Side-chain substitutions in a minibinder for a Culex lipid-recognition protein

The target was the MD-2-related lipid-recognition domain-containing protein of the Culex pipiens complex: MDSKQATLYLLLATTFASVAAVQMMMDQFKECTSNGVLECNLRVRKINRTTAALYGNVTLLVDLGSNFVTGFNVFHSAKGNNQYNLYPMKIPALDTCTFSNSFWKDYYPYIVPYVPEIEKPGVCPIAAKLLHFNDLVLDGAMFPPYVPPGLWKMVWKGTENGTDKFFVIEVVFKVFPNGFFGKT

The starting design was a 71-residue minibinder: MSEEIKKLKEIKAALEKQLAEEKKKGGGLEQSFLEFMAAIVEKAMEGDYEDIDKLIEALEKYLKELEELKQ

Structure prediction before any mutation:
Amino acid sequence: MDSKQATLYLLLATTFASVAAVQMMMDQFKECTSNGVLECNLRVRKINRTTAALYGNVTLLVDLGSNFVTGFNVFHSAKGNNQYNLYPMKIPALDTCTFSNSFWKDYYPYIVPYVPEIEKPGVCPIAAKLLHFNDLVLDGAMFPPYVPPGLWKMVWKGTENGTDKFFVIEVVFKVFPNGFFGKT
Amino acid sequence: MSEEIKKLKEIKAALEKQLAEEKKKGGGLEQSFLEFMAAIVEKAMEGDYEDIDKLIEALEKYLKELEELKQ
Repeated sequence: MDSKQATLYLLLATTFASVAAVQMMMDQFKECTSNGVLECNLRVRKINRTTAALYGNVTLLVDLGSNFVTGFNVFHSAKGNNQYNLYPMKIPALDTCTFSNSFWKDYYPYIVPYVPEIEKPGVCPIAAKLLHFNDLVLDGAMFPPYVPPGLWKMVWKGTENGTDKFFVIEVVFKVFPNGFFGKT
Repeated sequence: MSEEIKKLKEIKAALEKQLAEEKKKGGGLEQSFLEFMAAIVEKAMEGDYEDIDKLIEALEKYLKELEELKQ
């Protein structure tokens, strides 16, 4: 490792040292429902007490272009029960191509090591293909520096303009109480 | 209580300032983080949040680090 790489590592570590990483894991893959867009065979397994992996495959049945619009809602159950409250997220729904050319660049490096078929940022339409999920574990850096403990449900929906084609993906994450910041 | 709401209002204003800057970049992780944290602050001001003092501490630390990176 040359001195420039060591210096970059130290700067990155110093930057992150002031913000505790959120400790969370995928708790459940609740739902993958679609009419003509994709088929899921995904499952979650626990690797240890605080780490879970998503494995299986997804078959994208059609190309995803600018005619697909996606959005999501995020719900929180502070008590870890069935009482969820919607959070007022203000990120607008985006078509596939706009999302691929914007937000996706920051998430792609975290996903591609586990899902090698996932499309690169800026490539649109996303061609129909089989995607393999090779024990995907989400990195804490993908999440805000503080997330309230409890259960979080993300409902990700996509619809095609002018047709009845859609998908709905529901995932539940568990965020651990204080004292689990960092590695554990 | 009124001191916590005052701090949350200051934090919300700072988050909105940072969010406006991030939106000019066309989207990404930082915009998603700022949108999420703004939503948490809104919930906290409505009285729907536990451990408000820990939330304020975490957000002030985050905002301080963002300002340091810009310098």

The site comprised two target loops, Leu86 to Pro92 and Phe143 to Pro148, with nearby helical residues including Phe103, Asp106, Tyr107 and Met142. The binder laid its second helix across this largely hydrophobic surface, while the following loop and third helix met target Pro145, Tyr146 and Pro148. All structures and binding effects described here were computed, not measured. Each mutant was made from and compared with the working design, the highest-ranked sequence at that point.

1. K43M with A58Y ranked far lower than the starting design. Binder Lys43 had hydrogen-bonded to the backbone of target Leu86 and lain against Tyr87 and Pro88, while binder Ala58 had rested on target Tyr146. Methionine cannot donate that bond, and tyrosine needs more room than alanine, but the mutant could not be placed reliably and neither substitution could be singled out.

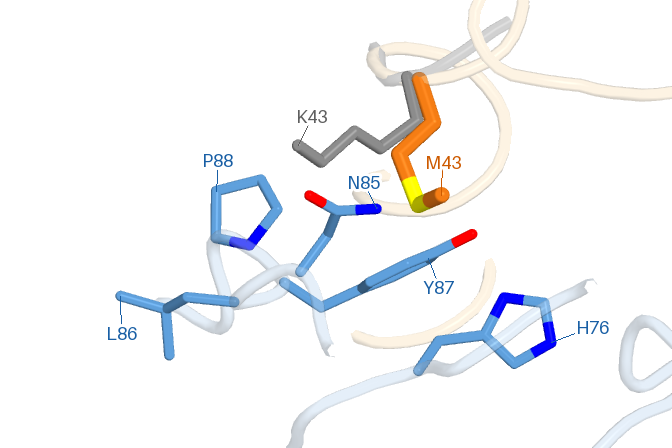
K43M is overlaid on the earlier pose near target Leu86, Tyr87 and Pro88, with the old side chain gray, the new one orange and target residues blue. In every panel, a dashed line is a polar contact in that particular model; the description keeps to bonds found in a majority of the models.

2. S32F was predicted to be severely damaging. Binder Ser32, in the second helix, had hydrogen-bonded to target Tyr107. Phenylalanine exchanged its hydroxyl for a bulky ring, but with no dependable model of the complex, the cause of the decline in this sequence remained unclear.

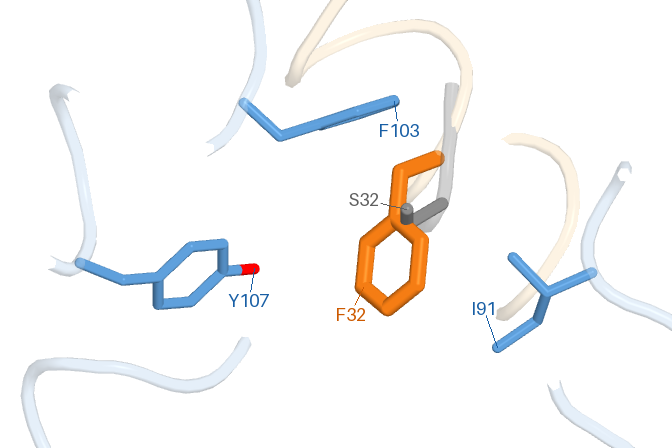
S32F is shown with target Ile91, Phe103 and Tyr107.

3. The mutant combining Q31D and Y62V ranked much lower. Binder Gln31 had leaned on target Phe103, and binder Tyr62 on target Pro145. Both replacements were shorter, and aspartate would bring a charge beside an aromatic ring. Either might have mattered, although the new binding mode was too uncertain to tell.

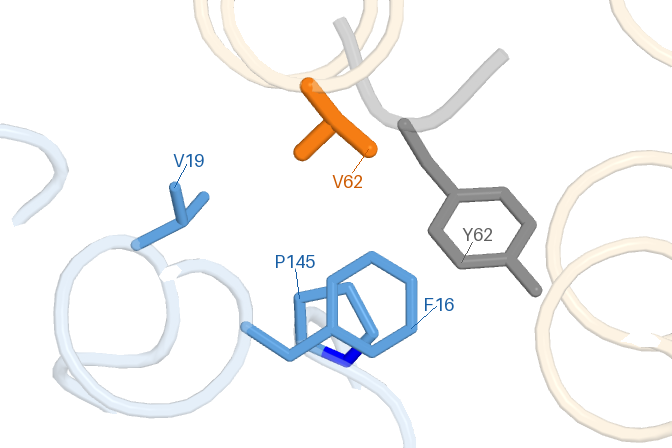
Y62V is shown with target Phe16, Val19 and Pro145.

4. Together, L29I and E65L were predicted to be strongly damaging. Binder Leu29 had nestled among target Asp106, Tyr107 and Met142, its backbone bonded to Asp106, whereas binder Glu65 had no lasting partner. Isoleucine branches nearer the backbone and may have fitted poorly, but the complex was unresolved and neither substitution was tested alone.

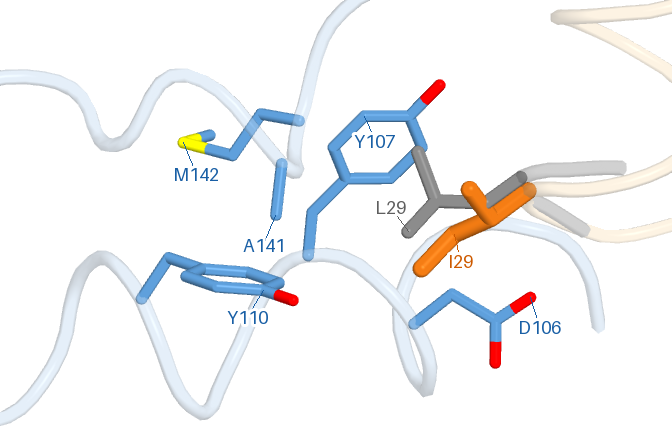
L29I is overlaid on the earlier pose near target Asp106, Tyr107 and Met142.

5. Q31F with E65N ranked far lower. Binder Gln31 had contacted target Phe103, and binder Glu65 had lain outside the stable interface. A second aromatic ring might in principle stack on target Phe103, but no trustworthy arrangement emerged, leaving the result unexplained.

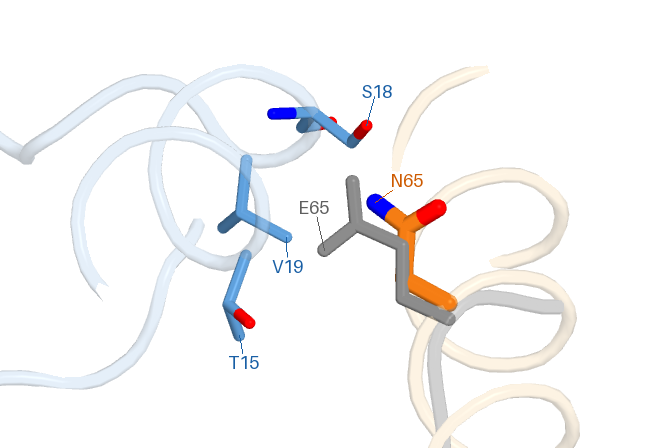
E65N is overlaid on the earlier pose near target Thr15, Ser18 and Val19.

6. Y49I was predicted to be advantageous and entered the working design. In the binder's loop, Tyr49 had hydrogen-bonded to target Tyr146 and contacted both that residue and Pro148. Isoleucine kept only the Pro148 contact. A compact aliphatic group may have suited the proline surface, although the contacts alone did not explain the gain.

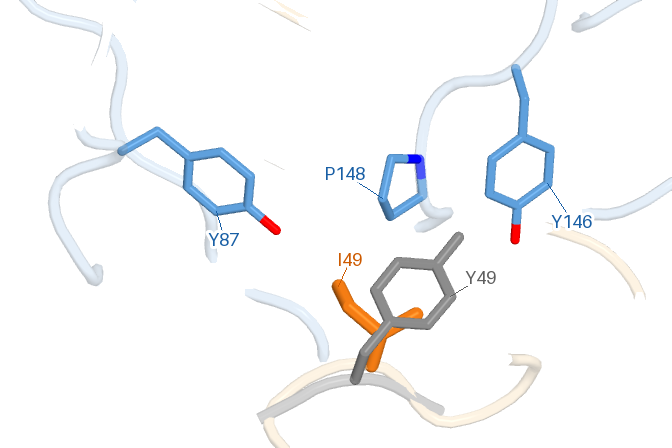
Y49I is shown with target Tyr87, Tyr146 and Pro148.

7. E30T ranked far lower than the new working design. Binder Glu30 had only grazed target Asp106, yet the mutant had no well-defined position on the target. Threonine favors helices less than glutamate does, so the effect may have arisen within the second helix.

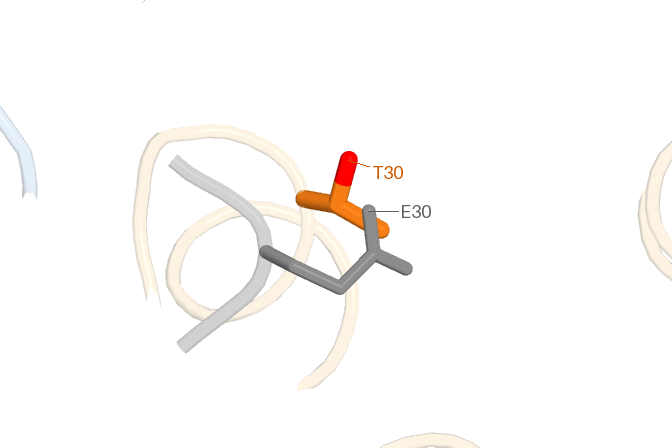
E30T is shown with no target residue near enough to be drawn.

8. M37Q was predicted to be tolerated but was not carried forward. Like binder Met37, the glutamine lay against target Pro145, and it added a hydrogen bond to the backbone of Tyr146. That bond may merely have repaid the cost of removing an amide from water.

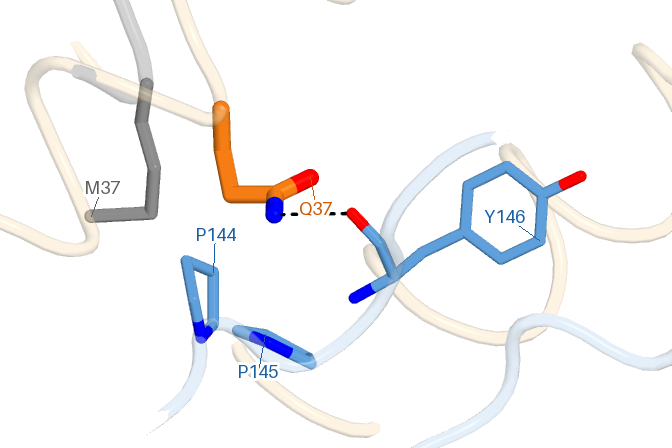
M37Q is shown with target Pro144, Pro145 and Tyr146.

9. S32F with F33Y ranked higher, and both were retained. Binder residue 32 gave up its hydrogen bond to target Tyr107 and settled against the hydrophobic Phe72, Met89 and Ile91. Binder Tyr33 kept the contacts with target Met142, Phe143 and Pro144 and added hydrogen bonds to the backbones of Ala141 and Met142. Elsewhere, binder Lys54 and Ala58 reached target Asn178 and Phe181, respectively, while binder Gly27 and Leu29 parted from target Lys105 and Met142. Since S32F alone had ranked far lower in mutant 2, its effect apparently depended on F33Y, Y49I or both.

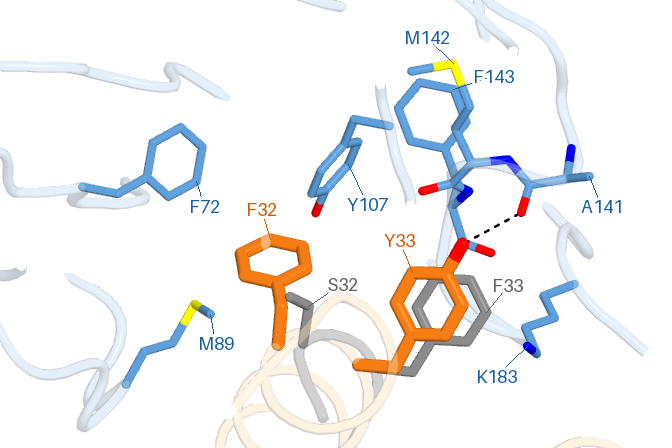
S32F and F33Y are shown with target Phe72, Met89, Tyr107, Ala141 and Met142.

10. D51N left the ranking essentially unchanged and was set aside. Binder Asp51 had scarcely reached target Tyr146, whereas asparagine hydrogen-bonded to it and to the backbone of Pro177, and also met Pro149. The loss of the bond between binder Lys54 and target Asn178 may have offset these additions.

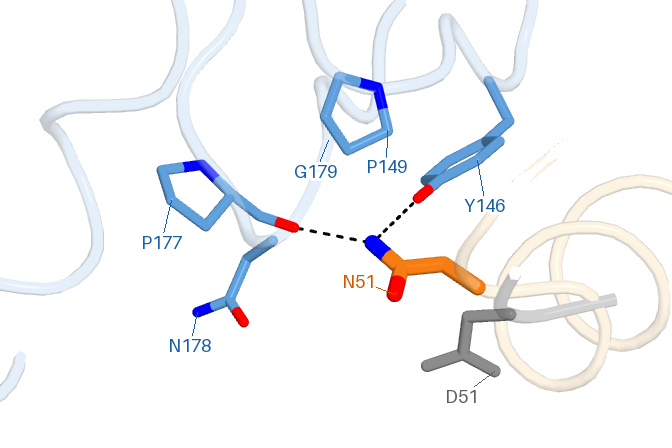
D51N is shown with target Tyr146, Pro149, Pro177 and Asn178.

11. I40F was predicted to be tolerated, and isoleucine stayed in the working design. Binder Ile40 had contacted target Tyr87 and Pro148, and the ring extended this to Val147 and Trp152. However, binder Phe36 lost target Tyr87 and Trp152, and binder Phe32 lost target Met89, suggesting that the extra bulk mostly redistributed the packing.

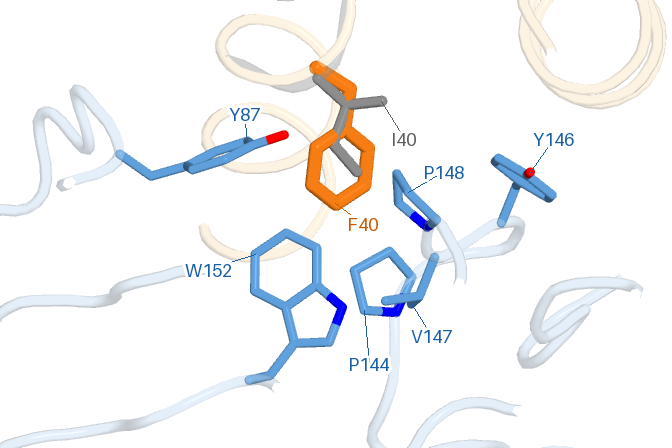
I40F is shown with target Tyr87, Val147, Pro148 and Trp152.

12. With F32G, the design ranked lower. Binder Phe32 had covered target Phe72, Met89 and Ile91, while glycine only brushed the latter two. This supported a contribution from the ring in this background, though glycine may also have loosened the helix.

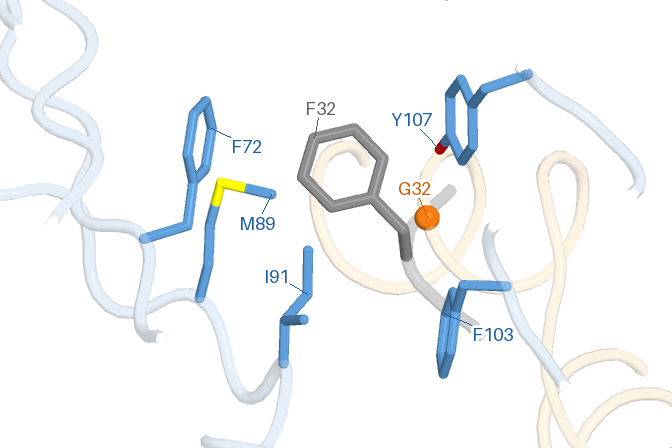
F32G is shown with target Phe72, Met89 and Ile91.

13. E35R ranked about level with the working design and was not adopted. Like binder Glu35, arginine hydrogen-bonded to the backbone of target Lys90 and touched Ile91, though it no longer lay along Lys90. Neighboring contacts were both gained and lost. Tolerance of the reversal suggested that charge mattered little here.

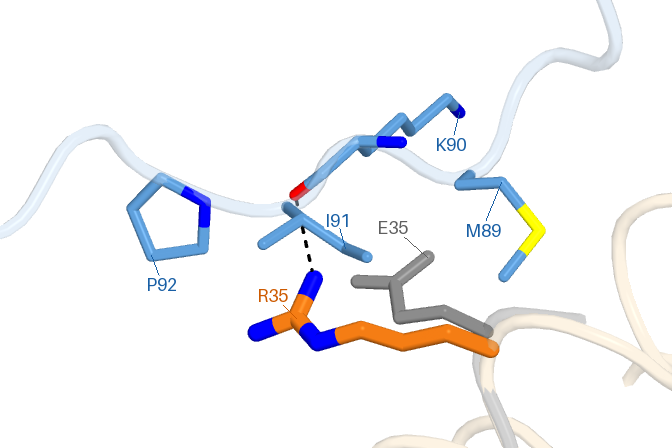
E35R is shown with target Met89, Lys90, Ile91 and Pro92.

14. Y33K was predicted to be highly advantageous and was carried forward. Binder Lys33 preserved the tyrosine's hydrogen bond to the backbone of target Ala141 and its packing with Met142 and Phe143, but lost the Met142 bond and the Pro144 contact. Meanwhile, binder Leu29 gained target Tyr110 and Met142, and binder Ala39 gained target Met89, although binder Lys54 released target Asn178. The slender, flexible lysine may have let its neighbors seat more closely while its amine engaged the target backbone.

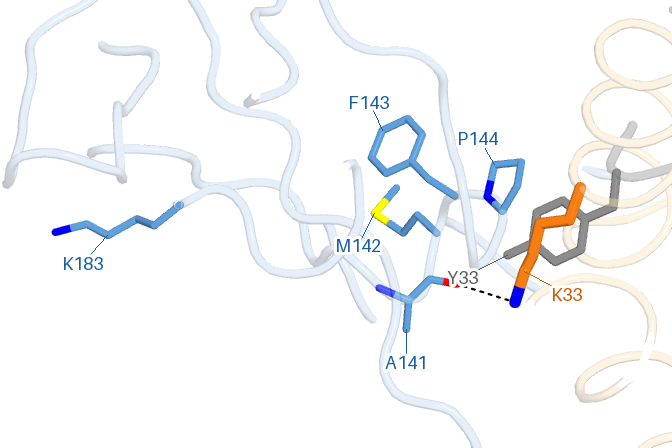
Y33K is shown with target Ala141, Met142, Phe143 and Pro144.

15. G28A with K61I ranked lower. Gly28, in the loop before the binder's second helix, had made only glancing contact with target Phe103 and Asp106. Alanine pressed against both and formed a backbone hydrogen bond to Asp106, but binder Gln31 and Glu35 lost their packing with target Phe103 and Ile91, respectively. Binder residue 61 had no persistent target contact in either form, although an indirect effect could not be excluded.

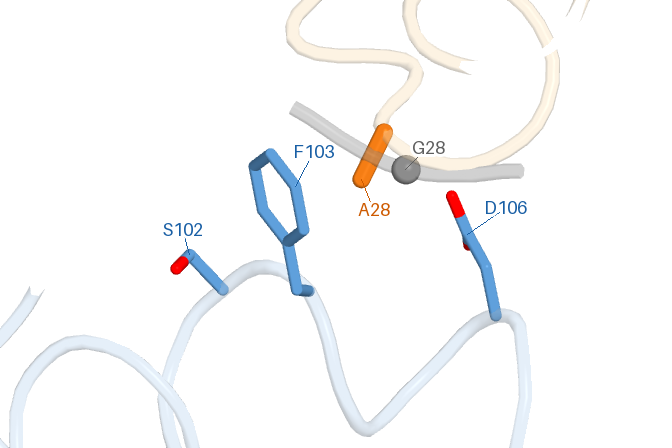
G28A is shown with target Ser102, Phe103 and Asp106.

16. F36Y and L55G were predicted to be tolerated as a pair, and neither was kept. Binder Tyr36 met target Met89, Pro144 and Trp152 just as phenylalanine had. Replacing binder Leu55 nearly abolished its contact with target Tyr146, which binder Lys54 also lost, but binder Ile40 and Ile52 now reached that ring and perhaps compensated.

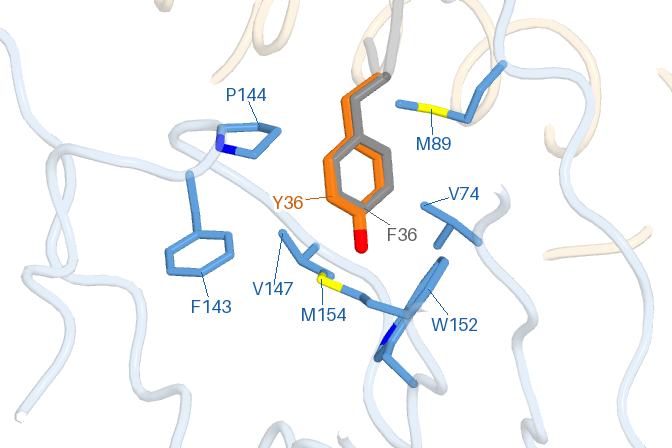
F36Y is shown with target Met89, Pro144 and Trp152.

17. G28K was predicted to be damaging. Where glycine had skimmed the surface, binder Lys28 lay against target Ser102 and Phe103, its backbone bonded to Asp106. Farther along, binder Gln31, Glu35 and Ala39 lost their packing with target Phe103, Ile91 and Met89, respectively. The local gain thus seemed to come at the expense of the second helix.

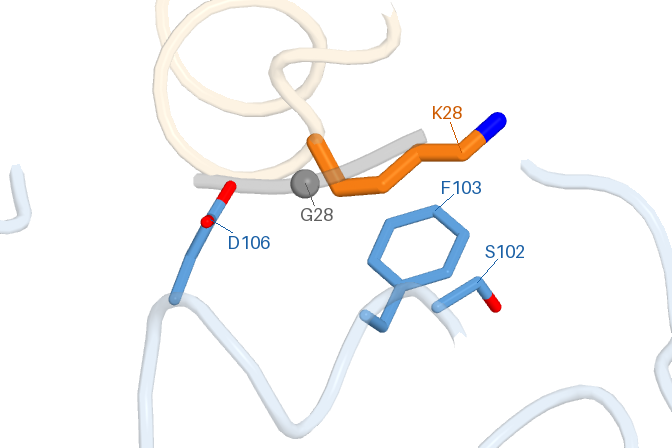
G28K is shown with target Ser102, Phe103 and Asp106.

18. G28L also ranked lower. Binder Leu28 contacted target Ser102 and Phe103 and bonded through its backbone to Asp106, with the same losses along the helix as lysine caused. The agreement between charged and hydrophobic replacements suggested that glycine's small size or backbone freedom was what suited this position.

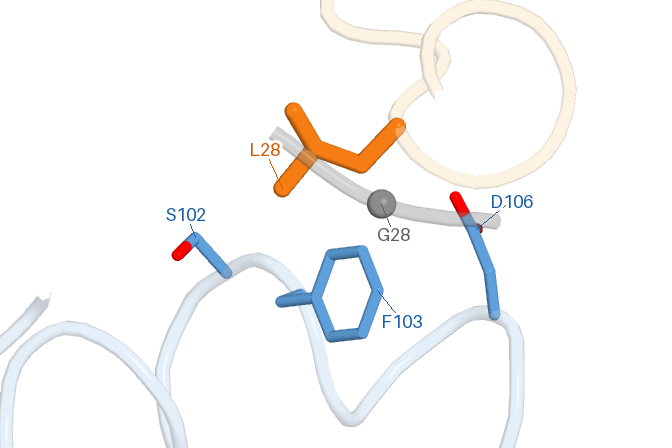
G28L is shown with target Ser102, Phe103 and Asp106.

The best design overall was mutant 14, which carried S32F, F33K and Y49I relative to the start, ranked far higher than it and had a confidently predicted interface: MSEEIKKLKEIKAALEKQLAEEKKKGGGLEQFKLEFMAAIVEKAMEGDIEDIDKLIEALEKYLKELEELKQ

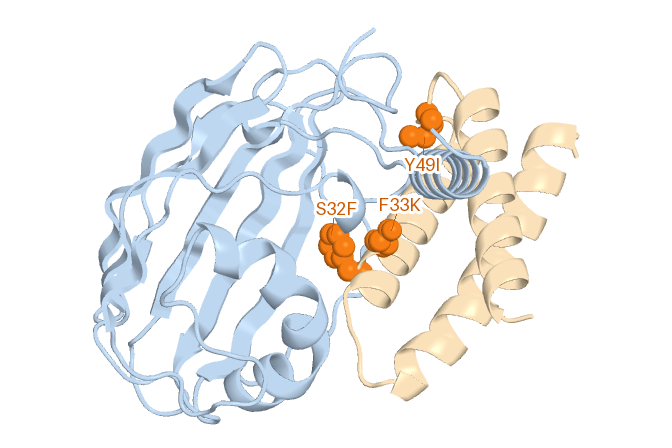
The final complex is shown with the target pale blue, the binder pale orange and the side chains that differ from the start as orange spheres.

The predictions favored an interface carried by the binder's second helix. They supported leucine at position 29 against target Tyr107, Tyr110 and Met142, and an aromatic ring at 36 against target Met89, Pro144 and Trp152. At position 33, lysine was preferred to tyrosine beside the backbone of target Ala141. Phenylalanine at 32 suited target Phe72, Met89 and Ile91, but was favored only in designs also changed at 33 and 49. Around this core, binder Ala39, Ile40 and Lys43 covered target Tyr87, isoleucine outranked tyrosine at 49 beside target Pro148, and the third helix lay over target Pro145 and Tyr146.

The predictions argued against replacing binder Gly28 or placing threonine at 30. Substitutions at binder positions 29, 31, 43, 58, 61, 62 and 65 also ranked lower, but only as pairs whose members were never separated. Extra hydrogen bonds at 37 or 51 and extra bulk at 40 brought no predicted benefit, so the fit of the whole helix appeared to matter more than added contact at any one residue.